The target is a bacterial toxin, or possibly one domain of it: MKSIKWGLLKNERLKTTRGASFEDIINSRLVAIKIHPHRKGQSIMLFEFKNYIWIAPYIEDEKDIFFKTLYPSRKYTKLYRKGELK

The binder is an antibody Fv, which starts as: VH: QVQLLESGGKLVKPGGSLRLSCAASGFTFSGDEDIWIRQAPGKGLEWISYITNNGSLKIYADSLMGRFTISRDNAKNSLYLQMNSLRTEDTAVYYCARREWEVDPDDEPLEKIAHWGQGTLVTVSS VL: DIVMTQSPLSLPVTPGEPASISCRSSQSLLKRSSFDEREWYLQKPGQSPQLLIYLEDNRDSGVPDRFSGSGSGTDFTLKISRVEAEDAGVYYCMQEYNDKNTFGGGTKVEIK

Computed backbone of the complex, before any changes:
Amino acid sequence: MKSIKWGLLKNERLKTTRGASFEDIINSRLVAIKIHPHRKGQSIMLFEFKNYIWIAPYIEDEKDIFFKTLYPSRKYTKLYRKGELK
Amino acid sequence: QVQLLESGGKLVKPGGSLRLSCAASGFTFSGDEDIWIRQAPGKGLEWISYITNNGSLKIYADSLMGRFTISRDNAKNSLYLQMNSLRTEDTAVYYCARREWEVDPDDEPLEKIAHWGQGTLVTVSS
Amino acid sequence: DIVMTQSPLSLPVTPGEPASISCRSSQSLLKRSSFDEREWYLQKPGQSPQLLIYLEDNRDSGVPDRFSGSGSGTDFTLKISRVEAEDAGVYYCMQEYNDKNTFGGGTKVEIK
């Protein structure tokens, strides 16, 4: 089982500016995993948090999953609410 | 569209104190962060500090050893750097800059240092 | 903290020729830092720095397409496909690591 990791100061920045932390997100419901649309070698996890879809871009190696950042997604939230997010 | 203007740079003696100001104008994102960066004469850029838009998170370069304090006054749309126990190696042009930090992005968020002031010179010399 | 080693230190270039500037970080970017937060700046003589490239390979608004960025592992590169006289100045790379920013030492591009 891989360890989940993130930047500690990035996490504090997210709390103060976006209203969510990595702890909040990993304790939320995972909805989907997708390949990152723009970054080679990265993927995104989609979580439902406070009735909204949040995107968590990440990379992984043999032992660890490293989360880069968190941001809400208007696009995926609309799809999720329509039952169209897979 | 964002304009930043530093002020307060002057000649000070070693051990002295000085407060720099940066006035901002123009449109900003609500989550933007303010940054101080310096450049000693003939040398490269050195990041000093950043502060979040609401002032709750302040991060400093380790090399400052607690001598500098960043702050902002949102009512005046101003950023400050309080510099204490100044040393000759603190002689530099000091820039304020703004990192765009989109709080509620529609897509991959903006996280770039897109806006820089013109700089203010601080000289620390006896 | 990381060390950013930038090369070359000085780069004289004939107008119209390509230029390439590289940076190397002392730490693997995959382990601890915000990924792809690698930026390039140009400081023209007598001016403040200006952003050229953010998120490793995205040109900032108004930056000519002769500038491109790329990277792999601890190394990343700025390329100028055809140097023009207005490109003279000092180029800096920057990397975020553990939420702190570190600039490279600079590369002075001179037009011969």
């Amino acid at each position: 089982m891989k360890s989940i990791k993130w930047g500690l100061l990035k996490n504090e920045r997210l709390k103060t500016t976006r209203g969510a932390s990595f702890e909040d997100i990993i304790n939320s419901r995972l909805v989907a995993i997708k390949i990152h649309p723009h970054r080679k070698g990265q993927s995104i996890m989609l979580f439902e948090f406070k009735n909204y879809i949040w995107i968590a871009p990440y990379i992984e190696d043999e032992k660890d999953i490293f989360f880069k950042t968190l941001y809400p997604s208007r696009k995926y939230t609309k799809l999720y609410r329509k039952g169209e997010l897979k | 569209q964002v304009q930043l203007l530093e002020s307060g740079g002057k000649l000070v003696k070693p051990g002295g104190s000085l407060r720099l100001s940066c006035a901002a104008s123009g449109f900003t994102f609500s989550g933007d962060e303010d940054i101080w960066i310096r450049q000693a004469p003939g040398k490269g850029l050195e990041w000093i500090s950043y502060i979040t838009n609401n002032g709750s998170l302040k991060i400093y370069a380790d090399s400052l050893m607690g001598r500098f304090t960043i702050s902002r006054d949102n009512a005046k749309n101003s950023l400050y750097l309080q510099m204490n126990s100044l040393r000759t190696e603190d002689t530099a042009v000091y820039y304020c800059a703004r990192r765009e930090w989109e709080v509620d992005p529609d897509d991959e968020p903006l996280e770039k240092i897109a806006h820089w002031g013109q700089g203010t010179l601080v000289t620390v010399s006896s | 903290d990381i060390v950013m080693t930038q090369s070359p230190l000085s780069l004289p270039v004939t107008p119209g020729e390509p230029a390439s500037i590289s940076c190397r970080s002392s730490q693997s970017l995959l382990k601890r830092s915000s990924f792809d937060e690698r930026e390039w700046y140009l400081q023209k003589p007598g001016q403040s720095p200006q952003l050229l490239i953010y998120l490793e390979d995205n040109r900032d608004s108004g930056v000519p397409d002769r500038f491109s960025g790329s990277g792999s592992g601890t190394d990343f590169t700025l390329k100028i496909s055809r140097v023009e006289a207005e490109d003279a100045g000092v180029y800096y790379c920057m990397q975020e690591y553990n939420d702190k920013n570190t600039f490279g030492g600079g590369t002075k591009v001179e037009i011969k």

The site is rich in basic residues. It includes a helical stretch bearing Leu9, Lys10, Arg13, Thr17 and Arg18, a strand bearing Phe66, and loops bearing His38, Arg39, Asp61, Lys68 and Tyr71. All structures here are computed models, and all binding outcomes are predictions rather than measurements.

Antibody residues are marked H: (heavy) or L: (light) and numbered sequentially along each chain; unprefixed residues belong to the toxin. Each step mutates the parent sequence, meaning the best design so far.

## Step 1

Problem: In CDR-L3, L:Asp99 lies against Leu9 and Lys10 and hydrogen-bonds to their backbone. Claim: the L:p.Asp99Glu variant is a better binder than the parent sequence. Agree or disagree?

Solution: Agree, it is predicted to bind better, and the mutation is kept. Glutamate gives up the backbone bonds but retains the packing and forms salt bridges with Lys10 and Arg13, probably thanks to its extra methylene. Elsewhere, L:Glu96 loses its bridge to Arg13 and H:Glu108 gains one to Arg39.

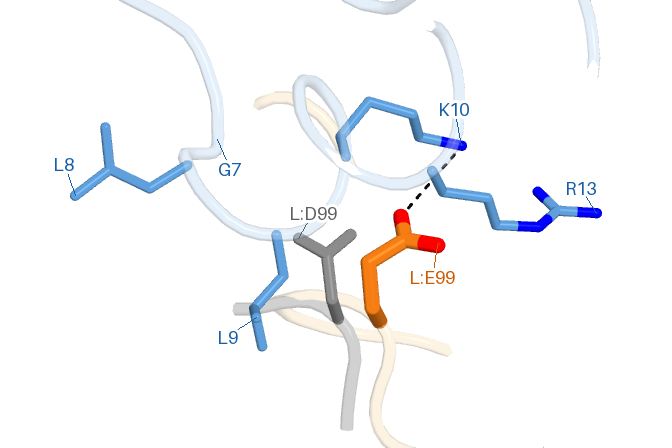
L:p.Asp99Glu beside Leu9, Lys10 and Arg13, with the old side chain gray, the new one orange and toxin residues blue. Throughout, dashed lines are the polar contacts of just the one model drawn; some don't hold up in repeat predictions, and the text doesn't count them.

## Step 2

Problem: L:Asn98, in CDR-L3, only grazes Leu9. If we introduce L:p.Asn98Met, should we expect the binder to improve?

Solution: No, expect a decline; the mutation is dropped. Methionine finds no lasting contact, and neighboring L:Glu99 loses its bridge to Lys10, although H:Glu111 gains one. The larger, nonpolar side chain may unsettle the loop.

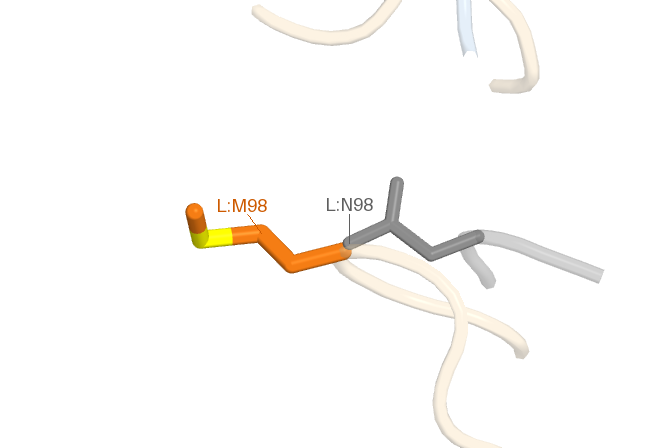
L:p.Asn98Met, with no toxin residue close enough to draw.

## Step 3

Problem: H:Glu33, in CDR-H1, forms a salt bridge with Arg13. Verdict on H:p.Glu33Arg?

Solution: Beneficial in the prediction, so it joins the parent sequence. The new arginine rests against Arg13 despite their like charges. H:Asp32 now bridges to Arg13, L:Glu99 gains packing on it, and H:Arg99 no longer holds a positive charge close to it. Arginines can stack when nearby acids offset their charge, which may apply here.

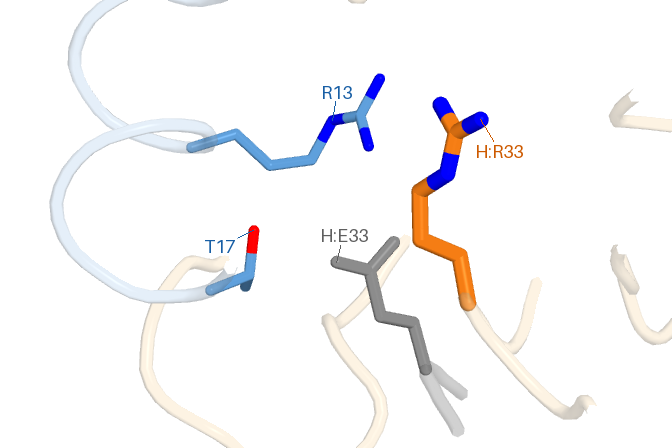
H:p.Glu33Arg with Arg13 and Thr17.

## Step 4

Problem: H:Pro105, in CDR-H3, has no stable contact with the toxin. Give a verdict on H:p.Pro105Lys: tighter, looser, or same binding?

Solution: Tighter, as modelled, and the mutation is carried forward. Lysine makes no stable contact either, but H:Trp101 gains packing on Tyr71. Removing proline's backbone constraint may let the loop settle better.

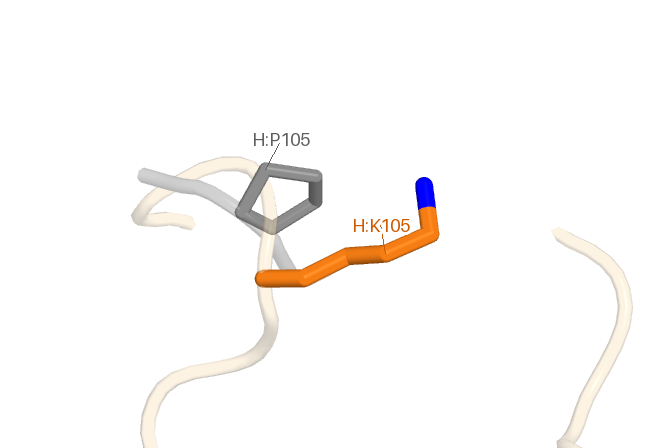
H:p.Pro105Lys, with no toxin residue within drawing range.

## Step 5

Problem: H:Leu57, in CDR-H2, packs against Glu12 and Arg13. Claim: H:p.Leu57Val improves on the parent sequence. Agree or disagree?

Solution: Disagree; predicted binding is about equal, and leucine stays. The shorter valine touches Glu12 but no longer Arg13, suggesting that this second contact adds little.

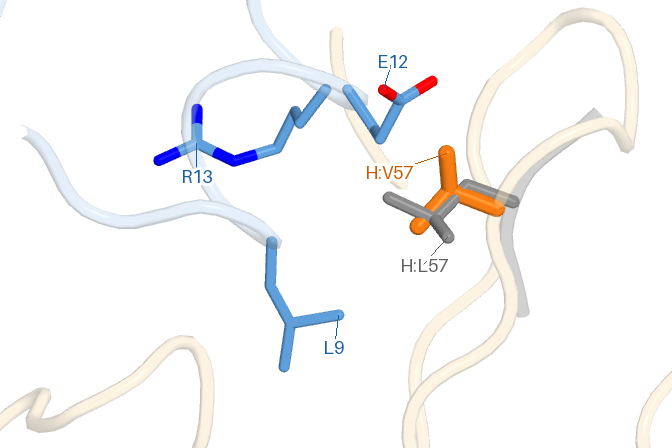
H:p.Leu57Val with Leu9, Glu12 and Arg13.

## Step 6

Problem: L:Leu30, in CDR-L1, makes no sustained toxin contact. If we introduce L:p.Leu30Ile, should we expect an improvement?

Solution: No, expect no meaningful change; the parent sequence stands. Isoleucine also stays off the toxin, so this swap of hydrophobic isomers presumably leaves the interface alone.

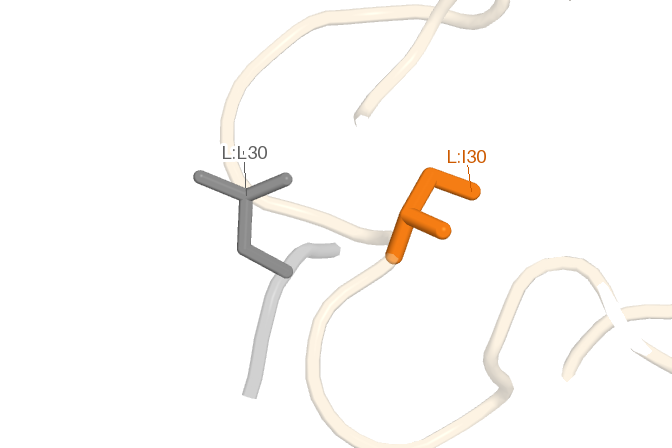
L:p.Leu30Ile, with the old binder overlaid on the new pose and no toxin residue near enough to show.

## Step 7

Problem: H:Ser30, in CDR-H1, does not consistently touch the toxin. Verdict on H:p.Ser30Arg?

Solution: Neutral in the model, and not adopted. Arginine finds no partner. H:Thr52 shifts from Thr17 to Arg13, while H:Trp101 trades Tyr71 packing for a hydrogen bond to the Thr17 backbone. Gains and losses may roughly cancel.

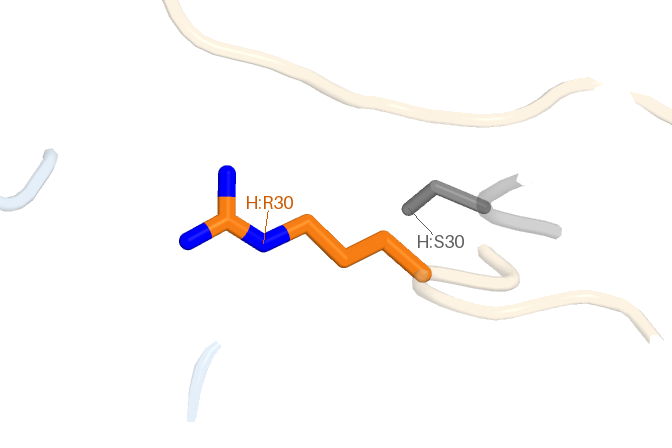
H:p.Ser30Arg, with no toxin residue close enough to appear.

## Step 8

Problem: L:Ser34, in CDR-L1, brushes Lys68. Give a verdict on L:p.Ser34Gly: tighter, looser, or same?

Solution: Same, by prediction, so serine remains. Glycine makes a backbone hydrogen bond to Lys68, but its added flexibility may offset that gain.

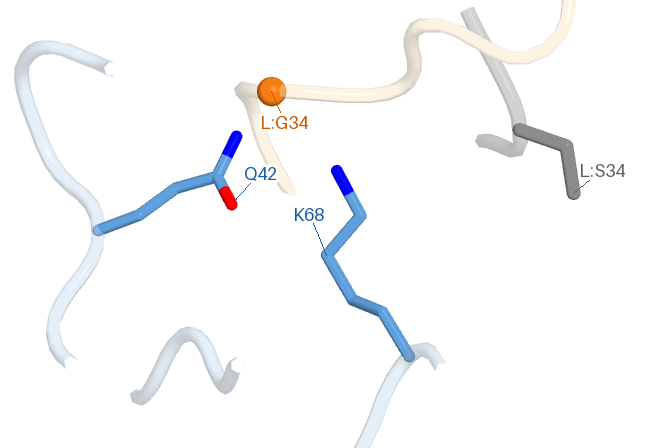
L:p.Ser34Gly near Gln42 and Lys68, with the old binder overlaid on the new pose.

## Step 9

Problem: H:Asp107, in CDR-H3, makes a backbone hydrogen bond to Tyr71, hydrogen-bonds to Ser73 and packs against Lys75. Claim: H:p.Asp107His makes a better binder. Agree or disagree?

Solution: Disagree; it is predicted to bind worse and is set aside. Histidine keeps the Tyr71 bond, hydrogen-bonds to Lys75, and contacts Pro37, His38 and Tyr76 too. However, the Ser73 bond disappears, as do H:Trp101's packing on Tyr71 and H:Glu111's bridge to Arg13. A small acid likely suits this basic neighborhood better than a ring that touches more residues.

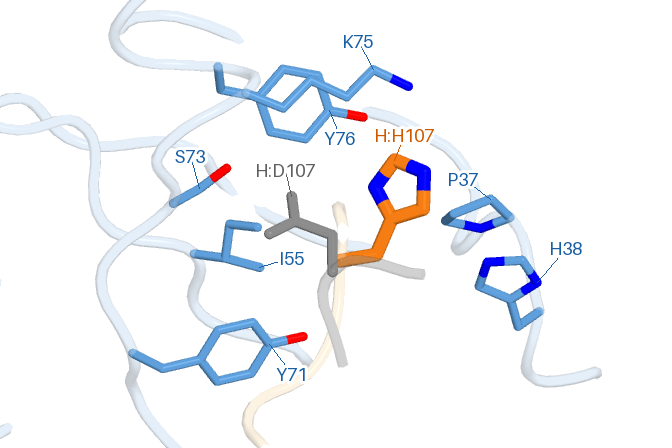
H:p.Asp107His among Pro37, His38, Tyr71, Ser73, Lys75 and Tyr76.

## Step 10

Problem: L:Phe35, in CDR-L1, packs against Ile59, Phe66 and Lys68 in the starting model but has no firm contact in the current parent sequence. Should we expect L:p.Phe35Tyr to improve the binder?

Solution: No, expect essentially no change; phenylalanine stays. Tyrosine makes no firm contact either, so its hydroxyl appears to offer the toxin nothing.

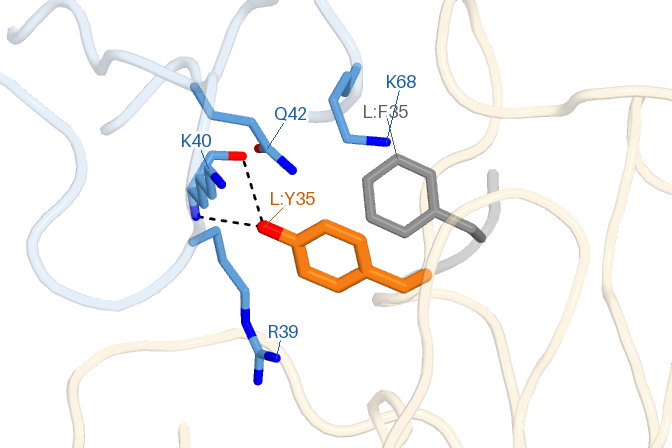
L:p.Phe35Tyr with Arg39, Lys40, Gln42 and Lys68.

## Step 11

Problem: L:Arg32, in CDR-L1, forms a salt bridge with Asp61 and leans on Phe66. Verdict on L:p.Arg32Lys?

Solution: Predicted to be neutral, and not retained. Lysine preserves the charge yet holds neither contact, which suggests that they contribute little.

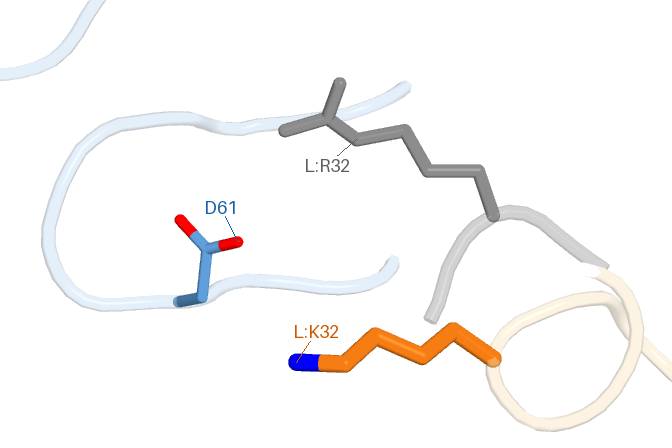
L:p.Arg32Lys near Asp61, with the old binder overlaid on the new pose.

## Step 12

Problem: H:Val103, in CDR-H3, has only marginal contact with Tyr71 and Pro72. Give a verdict on H:p.Val103Ile: tighter, looser, or same?

Solution: Same in the computed comparison, so valine stays. Isoleucine packs against Tyr71, but H:Trp101 stops doing so, and H:Tyr50 leaves Arg13. One hydrophobic contact seems simply to replace another.

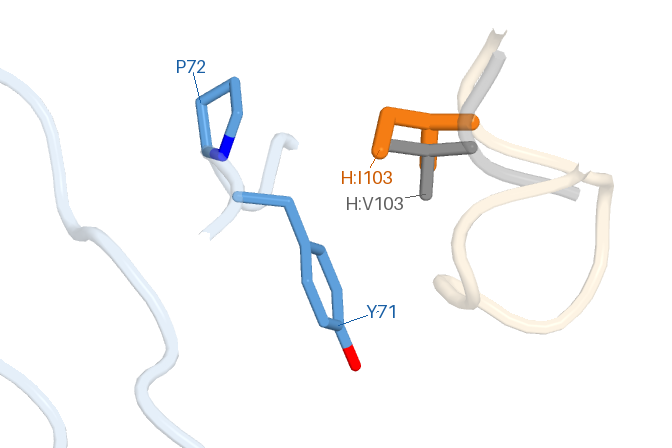
H:p.Val103Ile with Tyr71 and Pro72.

## Step 13

Problem: H:Arg33 rests against Arg13, bringing two positive charges together. Claim: H:p.Arg33Leu gives a better binder than the parent sequence. Agree or disagree?

Solution: Disagree; modelled binding is worse, and arginine remains. Leucine still packs against Arg13 without the like charge, and L:Glu99 regains its Lys10 bridge, so the contacts do not explain the decline. Arginine's advantage over both glutamate and leucine is consistent with stacking, but does not prove it.

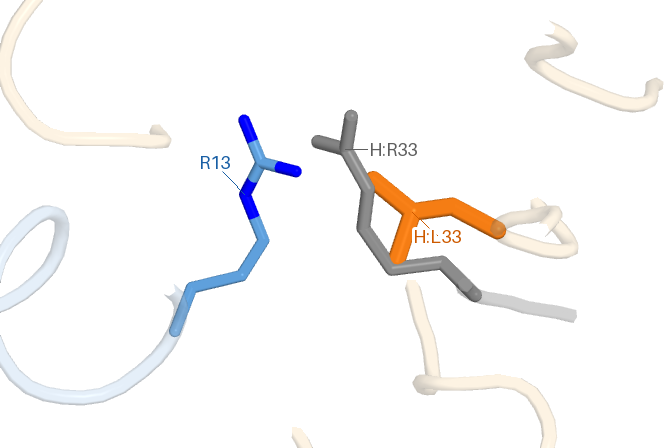
H:p.Arg33Leu beside Arg13.

## Step 14

Problem: L:Arg32 still contacts Asp61 and Phe66. If we introduce L:p.Arg32His, should we expect an improvement?

Solution: No, expect about the same binding; the parent sequence is unchanged. Histidine keeps the Phe66 packing and loses the Asp61 bridge, while L:Lys31 gains a bridge to Asp64. Together with the lysine result, this points to a tolerant position.

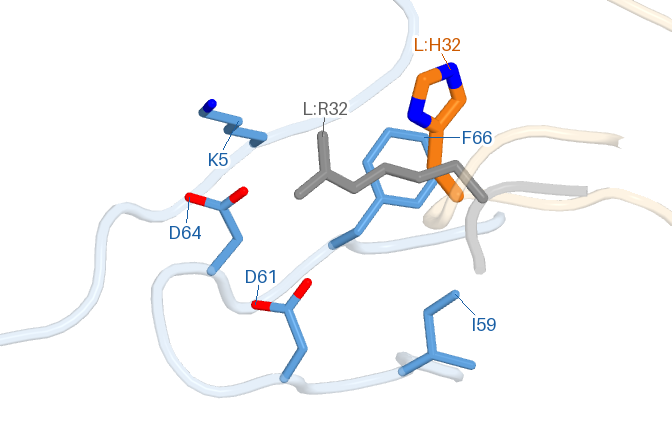
L:p.Arg32His with Ile59, Asp61, Asp64 and Phe66.

## Step 15

Problem: H:Asn54, in CDR-H2, lies against Thr16. Verdict on H:p.Asn54Asp?

Solution: Neutral as predicted by the model, and not kept. The similarly shaped aspartate maintains the Thr16 contact but forms no salt bridge, so its charge probably earns little.

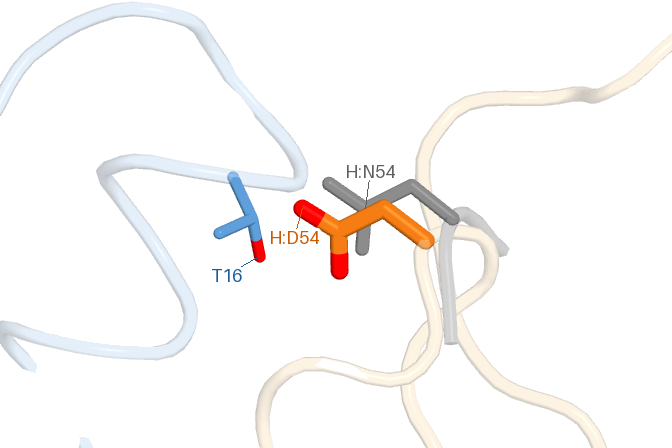
H:p.Asn54Asp beside Thr16.

## What the toxin wants from a binder

The best design carries L:p.Asp99Glu/H:p.Glu33Arg/H:p.Pro105Lys. It is predicted to bind far better than the starting antibody, with a confidently modelled interface.

Its sequence is: VH: QVQLLESGGKLVKPGGSLRLSCAASGFTFSGDRDIWIRQAPGKGLEWISYITNNGSLKIYADSLMGRFTISRDNAKNSLYLQMNSLRTEDTAVYYCARREWEVDKDDEPLEKIAHWGQGTLVTVSS VL: DIVMTQSPLSLPVTPGEPASISCRSSQSLLKRSSFDEREWYLQKPGQSPQLLIYLEDNRDSGVPDRFSGSGSGTDFTLKISRVEAEDAGVYYCMQEYNEKNTFGGGTKVEIK

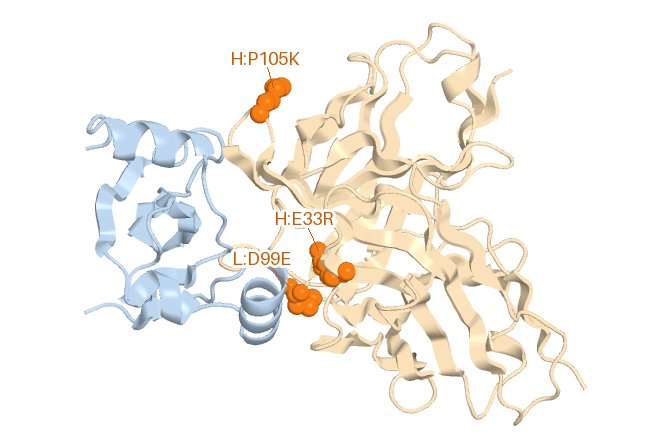
The whole final complex, with the toxin pale blue, the binder pale orange and side chains that differ from the start shown as orange spheres.

The predictions favor acids that reach the toxin's basic side chains. Arg13 is the hub, bridged by H:Asp32, H:Glu111, L:Glu96 and L:Glu99, where glutamate outperforms aspartate. H:Glu111 also pairs with Arg18, L:Glu37 with Lys10, H:Glu108 and L:Asp57 with Arg39, and L:Asp36 with Lys68. Aromatic and aliphatic residues supply packing: H:Trp101 and H:Pro109 on Tyr71, H:Tyr50 on Arg13, and H:Ile59 on Leu9. Many of these positions are untested by mutation.

Charge matching is not the whole story. The models prefer H:Arg33 against Arg13, and H:Lys105 over proline even without a direct contact. They also favor keeping the small, polar H:Asp107 and L:Asn98, and argue against histidine and methionine at those respective positions, or glutamate or leucine in place of H:Arg33. The substitutions tried in CDR-L1 and CDR-H2, and at H:Ser30 and H:Val103, leave predicted binding about the same.